Engineer: The starting design is a 63-residue minibinder, and its target is a soluble ligand binding domain-containing protein from Verrucomicrobiota. How does it sit?

Target: MCALSGCVSKSEAEAKARTAYLQGQREAELRMQQQPRVPTVTVVGNVSNPAIPWTEDLTLVKAIVAAGYRGKTDPTQIVIVRNGQGIQVDPKTLLAGEDVPLQANDVVALKQ

Starting binder: SMMKKFLENLLSIAKEKAKKNPSPQLERIIRRLEKMIENADDDDEEENSSWFEILQIRDILLQ

Folding the sequences together gives this model.
């Protein structure tokens, strides 16, 4: 009686280990698929491509152009969220030739 | 205005690039910049959706 219980426990432990291994492998694959592999900047608003690869040369203007703004009207406000703080940029200053360098993980919000 | 001065600078750059390597894209950019500059003299009320277009032109020319 105890011997039969021991065999069942051993067999059940092997099945549980196989299931846990497969579940852990699946969870790791899902995490890898959801985590960005390169540094990025996110552009939020009416844009075609919100995820922009970050490079040391990336600027606010280049990110907006790469994201592909599709709003029917010009944005009234731009906010760069960095380290939990918002940096406001007037959209009109970009029309006067000014620009702002971006850092990895910045979020650029284009508000209409 | 500062925007008009910036557009005139972009136009100068576009004309120099077109001298070296003419293309239909550059000619279209030149004509569009000339129109934007002309409209800026007329009270710049043009407000419309040209903000993104100016940024695109800037990005092409100032790479």
């Amino acid at each position: 009686m105890c011997a039969l219980s021991g065999c069942v426990s051993k067999s059940e432990a092997e099945a549980k280990a196989r299931t846990a291994y497969l579940q852990g492998q699946r969870e790791a694959e899902l995490r890898m698929q959801q985590q960005p592999r390169v540094p990025t900047v996110t552009v939020v608003g009416n844009v075609s491509n919100p995820a922009i690869p970050w490079t040391e040369d990336l600027t606010l203007v280049k990110a907006i152009v790469a994201a592909g703004y599709r709003g029917k009207t010009d944005p009234t406000q731009i906010v760069i969220v960095r380290n939990g703080q918002g940096i406001q940029v007037d959209p009109k200053t970009l029309l006067a030739g000014e620009d702002v360098p971006l850092q990895a993980n910045d979020v650029v919000a284009l508000k209409q | 205005s500062m925007m008009k001065k910036f557009l005139e600078n972009l136009l100068s750059i576009a004309k120099e690039k077109a001298k070296k390597n003419p293309s239909p894209q550059l000619e279209r950019i030149i004509r569009r910049l000339e129109k934007m500059i002309e409209n800026a003299d007329d009270d710049d009320e043009e407000e419309n959706s040209s903000w993104f277009e100016i940024l695109q032109i800037r990005d092409i020319l100032l790479q």

Analyst: Every structure and outcome here is computed, not measured. The binder's third helix lays Trp51, Phe52, Ile54 and Leu55 on a largely nonpolar target surface that includes Val61, Ile64, Val65, Tyr69 and Leu95. Binder Arg58 and Asp59 form salt bridges with target Asp99 and Lys62, while the first helix rests on target Leu95 through Gly97.

Engineer: One design has glutamate in place of Met3, glutamine in place of Leu55 and asparagine in place of Gln56. Met3 touches target Leu95, Leu55 meets Val61 and Leu94, and Gln56 grazes Val65. Is it predicted to bind better?

Analyst: No, it is predicted to bind far worse, with no reliable pose. Putting polar groups at two nonpolar contacts is the likely cost.

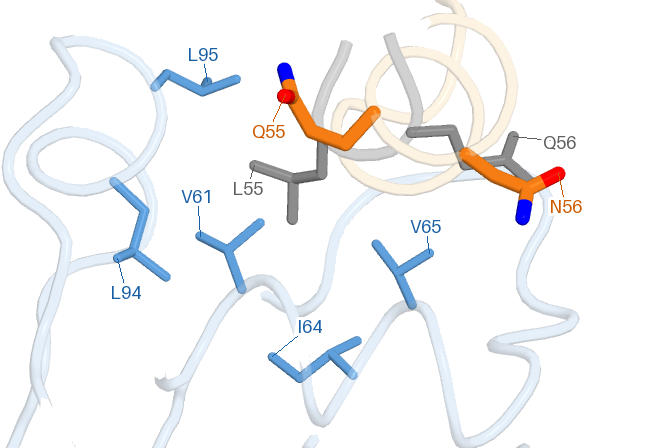
Binder Leu55 to glutamine and Gln56 to asparagine near target Val61, Val65 and Leu94, with old side chains gray, new ones orange and target residues blue. Here and below, any dashes link polar atoms that lie close in one sampled model; only those that persist from model to model count as bonds in the text.

Engineer: Would tyrosine in place of Phe52, phenylalanine in place of Leu55 and proline in place of the binder's Gln63 be a step backward? Phe52 covers target Ile64, Val65, Gly68 and Tyr69; Gln63 skims Lys62.

Analyst: Yes, predicted binding worsens sharply. Tyr52 adds a hydrogen bond to target Val65's backbone and Phe55 reaches more residues, but binder Trp51 loses target Pro91. The extra bulk may unseat the helix.

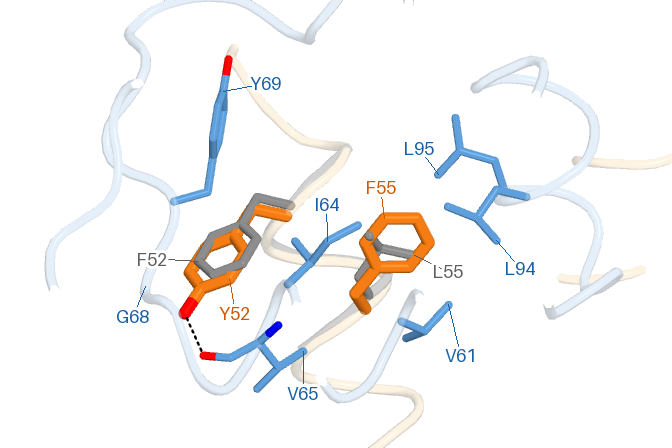
Tyrosine at binder position 52 and phenylalanine at 55, with target Val61, Ile64, Val65 and Tyr69.

Engineer: Consider glutamine in place of Phe6, histidine in place of Glu47 and valine in place of Trp51. Phe6 lies on target Leu95 through Gly97, Glu47 brushes Asp74, and Trp51 spans Ile64, Tyr69, Asp74, Pro75, Ile78, Pro91 and Leu95. Does that raise, lower or preserve predicted binding?

Analyst: It lowers predicted binding. The pose shifts, Gln6 hardly reaches the target, and Val51 keeps only target Leu95 and a backbone hydrogen bond to Asp74. Smaller side chains probably cannot fill the space the rings leave.

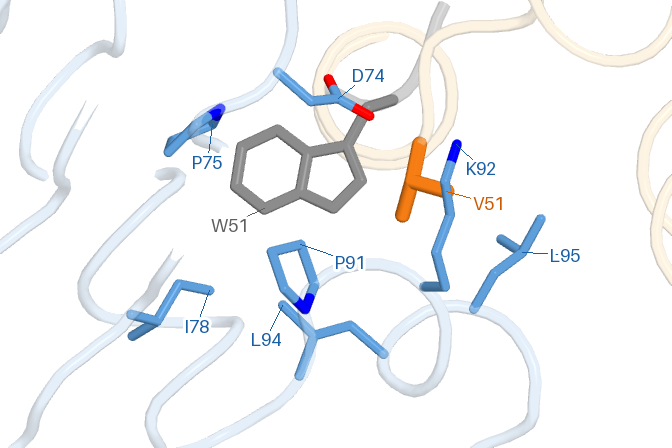
Binder Trp51 to valine, with target Asp74, Pro75, Ile78, Pro91 and Leu95.

Engineer: Is modelled binding better with histidine in place of Leu10, which has no stable target contact?

Analyst: No, the prediction is worse, although His10 hydrogen-bonds to target Leu95's backbone. The contacts don't explain it; perhaps leucine supports the binder's own fold.

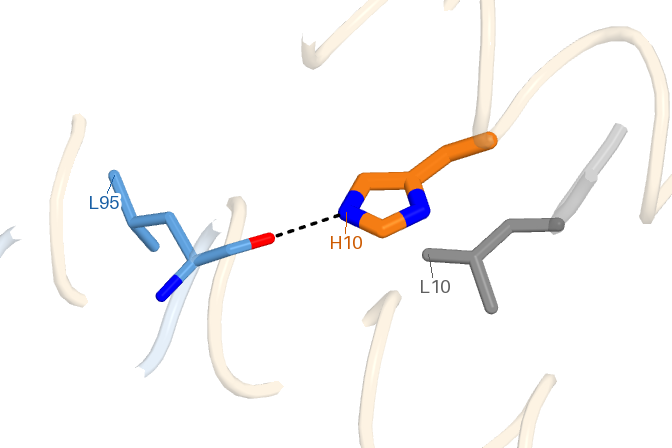
Binder Leu10 to histidine, beside target Leu95.

Engineer: Would glutamate in place of Phe52, the ring over target Ile64 and Val65, be a setback?

Analyst: Yes, predicted binding worsens greatly, and no dependable pose emerges. This patch likely needs nonpolar cover, and burying a charge is costly.

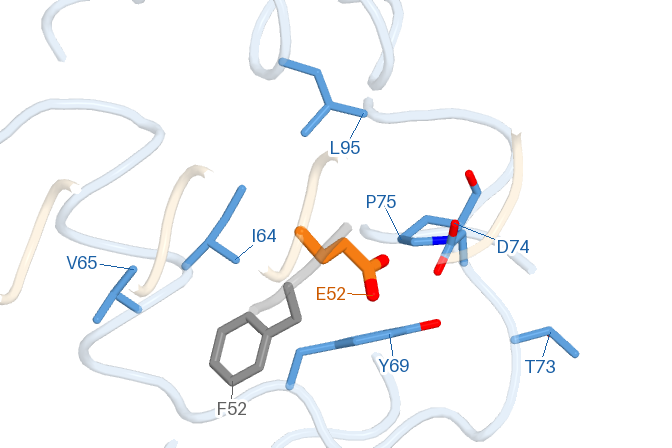
Binder Phe52 to glutamate, laid onto the parent's pose near target Ile64, Val65 and Tyr69.

Engineer: Take arginine in place of Asn48, which grazes target Asp74, again with tyrosine in place of Phe52 and phenylalanine in place of Leu55. Which way does computed binding go?

Analyst: Far down, in the prediction. Arg48 still only grazes target Asp74, and binder Asp59 loses its salt bridge. Both designs with this aromatic pair drop steeply, suggesting a poor fit.

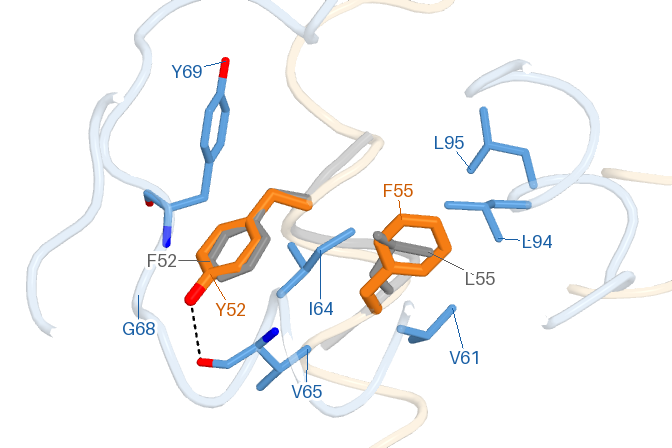
Tyrosine at binder position 52 and phenylalanine at 55, near target Val65, Tyr69 and Leu94.

Engineer: Does valine in place of Arg58 improve predicted binding? Besides its salt bridge, the arginine hydrogen-bonds to the backbone of target Leu94, Gly97 and Glu98.

Analyst: No, modelled binding is worse. Val58 only brushes target Leu95, presumably because it lacks both the reach and the side-chain hydrogen-bond donors.

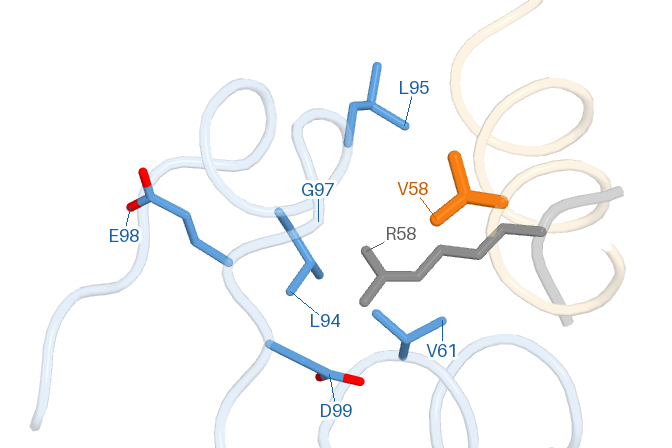
Binder Arg58 to valine, with target Leu94, Gly97, Glu98 and Asp99.

Engineer: Would arginine in place of Asn9, which makes no lasting target contact, be a step backward?

Analyst: No, a predicted step forward, and this becomes the parent sequence. Arg9 makes no lasting contact either, so the interface offers no explanation.

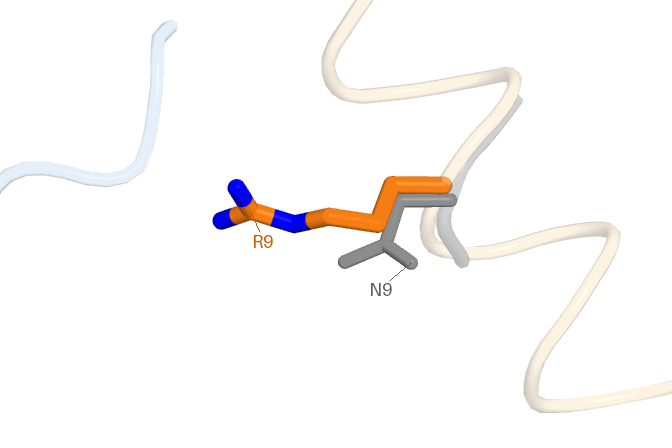
Binder Asn9 to arginine, with no target residue close enough to draw.

Engineer: Consider arginine in place of Glu38, glycine in place of Ser49 and histidine in place of Asp59. Glu38 has no stable target contact, Ser49 skims target Asp74, and Asp59 pairs with Lys62 and touches Val65. What happens to modelled binding?

Analyst: Predicted binding rises, and all three join the parent sequence. Binder residues 48 through 51 now hydrogen-bond with target Asp74. His59 keeps target Val65, though the salt bridges to Lys62 and Asp99 go, and Arg38 stays off the interface. Glycine's flexibility may let the loop settle, but no replacement can be credited alone.

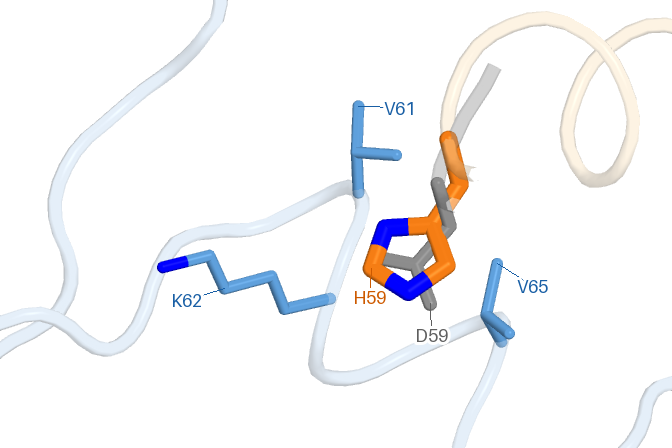
Binder Asp59 to histidine, with target Val61, Lys62 and Val65.

Engineer: Is computed binding better with leucine in place of Met3, which rests on target Leu95?

Analyst: No, it is predicted to be about the same, so the parent stays. Leu3 makes the same contact, and either nonpolar side chain seems adequate.

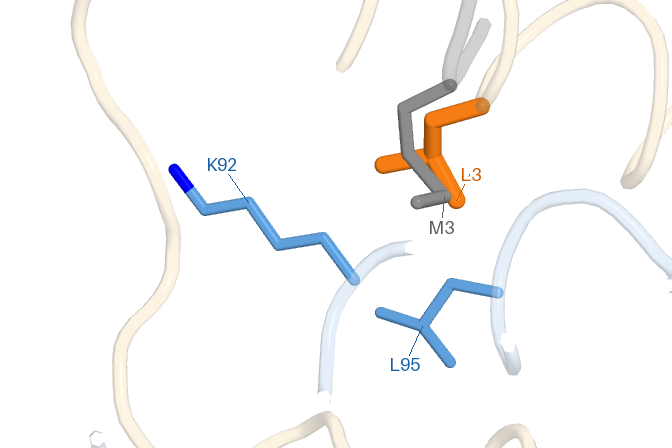
Binder Met3 to leucine, near target Lys92 and Leu95.

Engineer: Would lysine in place of Asn48, valine in place of Ser50 and valine in place of Arg58 be a setback? The first two hydrogen-bond with target Asp74, and Arg58 now with the backbone of Leu95 and Gly97.

Analyst: Yes, predicted binding worsens greatly. Val50 keeps its backbone bond, but Lys48 and Val58 lose their hydrogen bonds, probably loosening both ends of the interface.

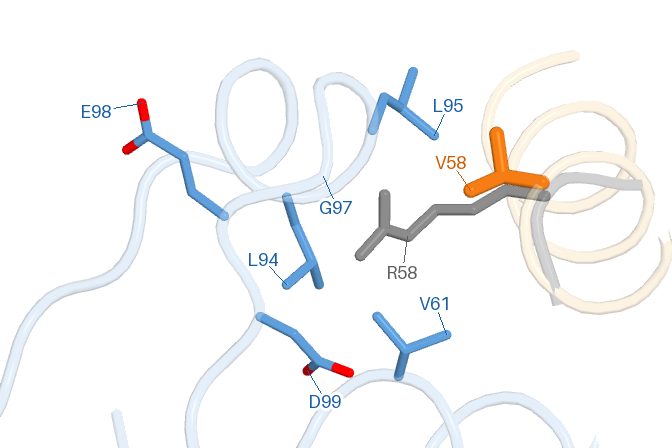
Binder Arg58 to valine, near target Val61, Leu95 and Gly97.

Engineer: Consider tryptophan in place of Asn48, tyrosine in place of Leu55 and glutamine in place of Arg58. Leu55 now contacts target Val61, Ile64, Val65, Leu94 and Leu95. Is expected binding raised, lowered or preserved?

Analyst: Greatly lowered in the prediction, with no trustworthy pose. Tyrosine may crowd the leucine's site while the other replacements give up hydrogen bonds.

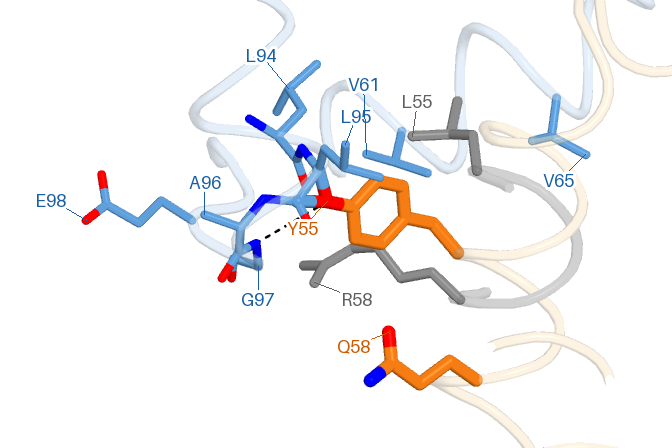
Tyrosine at binder position 55 and glutamine at 58, near target Val61, Leu94 and Gly97.

Engineer: Is it predicted to bind better with glycine in place of Phe52, asparagine in place of Leu55 and glutamine in place of Arg58, all contact residues on the third helix?

Analyst: No, far worse by prediction, and the pose is uncertain. Much nonpolar surface disappears, and glycine may also weaken the helix.

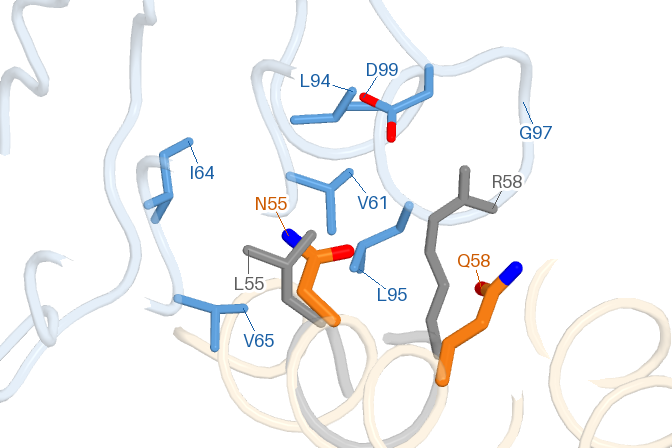
Asparagine at binder position 55 and glutamine at 58, laid onto the parent's pose near target Val61, Leu94 and Gly97.

Engineer: Would isoleucine in place of Glu46, leucine in place of Asn48 and aspartate in place of Gln56 be a step backward? Glu46 grazes target Lys92, Asn48 bonds to Asp74, and Gln56 skims Val65.

Analyst: No, the prediction is more like standing still, and the parent stays. Leu48 loses the hydrogen bond, while binder Glu45 gains a salt bridge to target Lys92, possibly compensating.

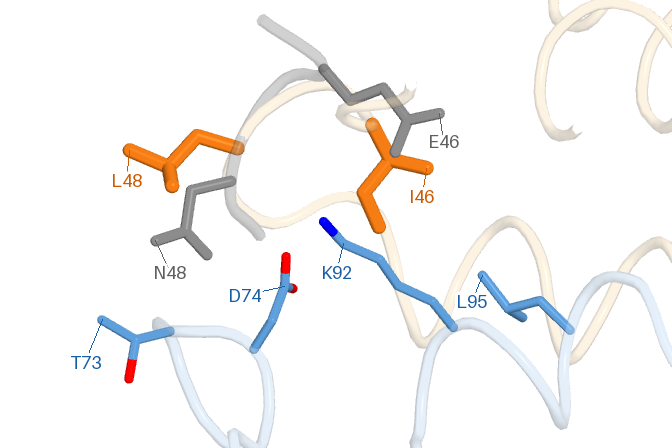
Leucine at binder position 48 and isoleucine at 46, near target Asp74, Lys92 and Leu95.

Engineer: Consider valine in place of Ser50 alone, at its hydrogen bond with target Asp74. What does that do?

Analyst: It preserves predicted binding and is not carried forward. The bond persists, likely because it uses the binder's backbone.

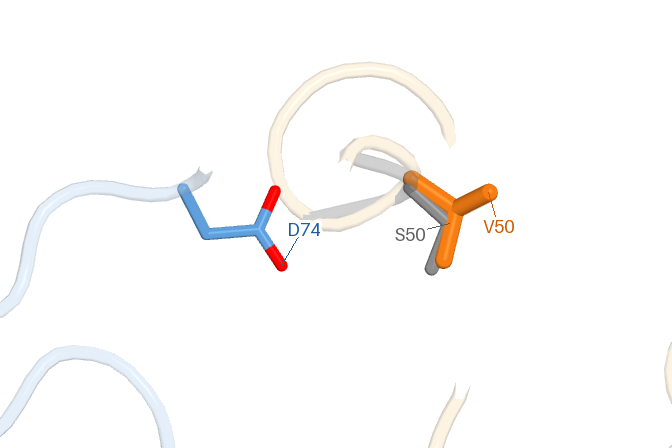
Binder Ser50 to valine, beside target Asp74.

Engineer: Is modelled binding better with glutamate in place of Arg58, which touches target Val61 and bonds to Leu95 and Gly97?

Analyst: No, it is predicted to be far worse. Glu58 merely brushes target Leu94 through Gly97. It cannot donate hydrogen bonds to backbone carbonyls, and target Glu98 and Asp99 may repel it.

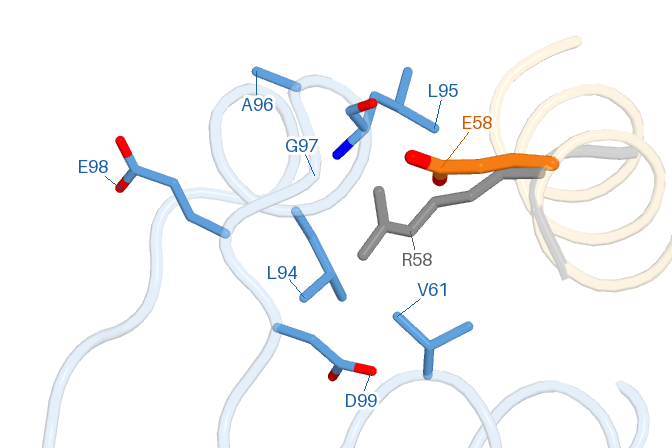
Binder Arg58 to glutamate, with target Leu95, Gly97, Glu98 and Asp99.

Engineer: Would aspartate in place of Phe6, proline in place of Asn48 and valine in place of Ser50 be a setback? Phe6 covers target Leu95 and Ala96; the others bond with Asp74.

Analyst: Yes, predicted binding worsens. Asp6 keeps only target Ala96, and binder positions 48 and 49 lose their bonds to Asp74. Since Val50 alone is neutral, the other two are likelier causes.

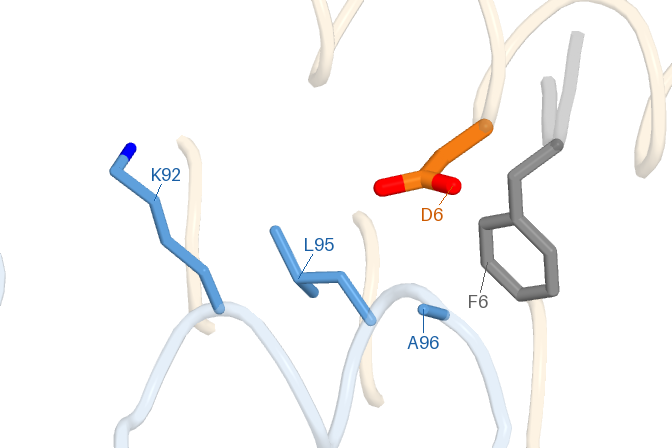
Binder Phe6 to aspartate, near target Lys92, Leu95 and Ala96.

Engineer: Take tyrosine in place of Phe6, phenylalanine in place of Leu55 and glutamate in place of Arg58, all touching target Leu95. Does computed binding rise, fall or hold?

Analyst: It falls steeply in the prediction, leaving no credible pose. Glu58 alone causes a large drop, so this says little about the rings.

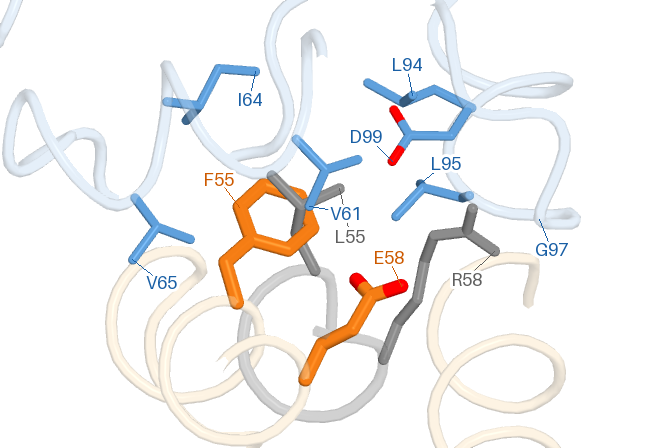
Phenylalanine at binder position 55 and glutamate at 58, near target Val61, Leu95 and Asp99.

Engineer: Is it predicted to bind better with aspartate in place of Glu46, tyrosine in place of Phe52 and lysine in place of Arg58? The old residues respectively graze target Lys92, cover the Val65 patch and bond to Leu95 and Gly97.

Analyst: No, predicted binding is about the same, so the parent stays. Asp46 has no stable contact, Tyr52 keeps the packing and bonds to target Val65's backbone, and Lys58 bonds to that of Leu94, Leu95 and Gly97. Tyrosine's tolerance here points to Phe55 as the likelier problem in their earlier pairings.

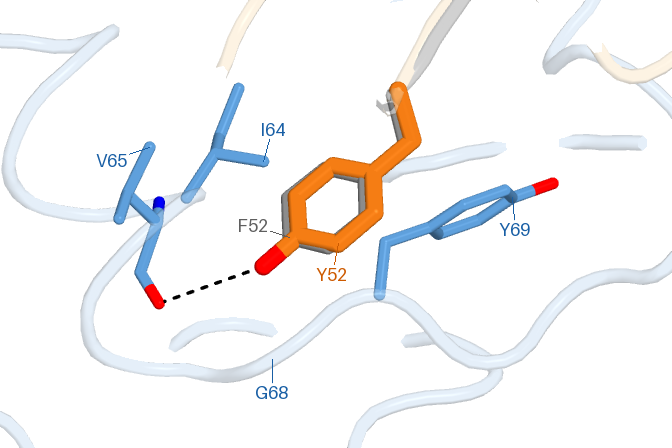
Binder Phe52 to tyrosine, with target Ile64, Val65, Gly68 and Tyr69.

Engineer: Which design is best overall?

Analyst: The parent carrying Arg9, Arg38, Gly49 and His59. It is predicted to bind far better than the start, with a confidently modelled interface.

Final binder: SMMKKFLERLLSIAKEKAKKNPSPQLERIIRRLEKMIRNADDDDEEENGSWFEILQIRHILLQ

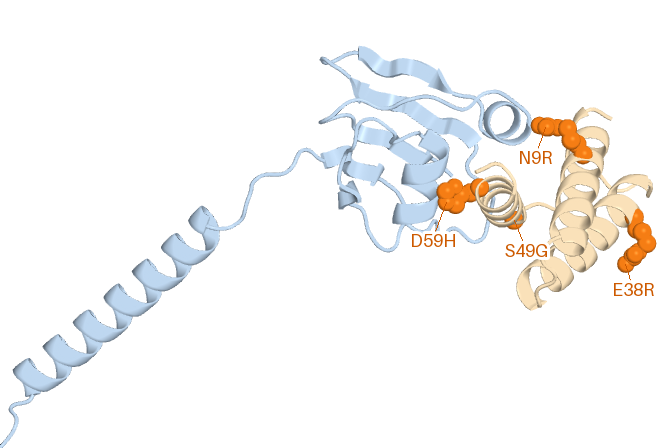
The final complex, with the target pale blue, the binder pale orange and side chains that differ from the start as orange spheres.

Engineer: What does this target want from a binder?

Analyst: The predictions favor a nonpolar core on the binder's third helix: tryptophan at 51 reaching target Pro75, Ile78 and Pro91, phenylalanine or tyrosine at 52 over Ile64 and Val65, and leucine at 55 against Val61 and Leu94. Binder Met3 or Leu3, Phe6 and Ile54 cover target Leu95. Position 58 suits a long, positive hydrogen-bond donor, arginine or apparently lysine, facing the target's backbone around Gly97. The binder's backbone at 49 through 51 holds target Asp74, while the starting salt bridges appear dispensable.

The predictions disfavor glutamate at 52 or 58, valine at 58 and histidine at 10. Designs with valine at 51, glutamine or aspartate at 6, or polar or aromatic residues at 55 also fare worse, though those replacements always come with others.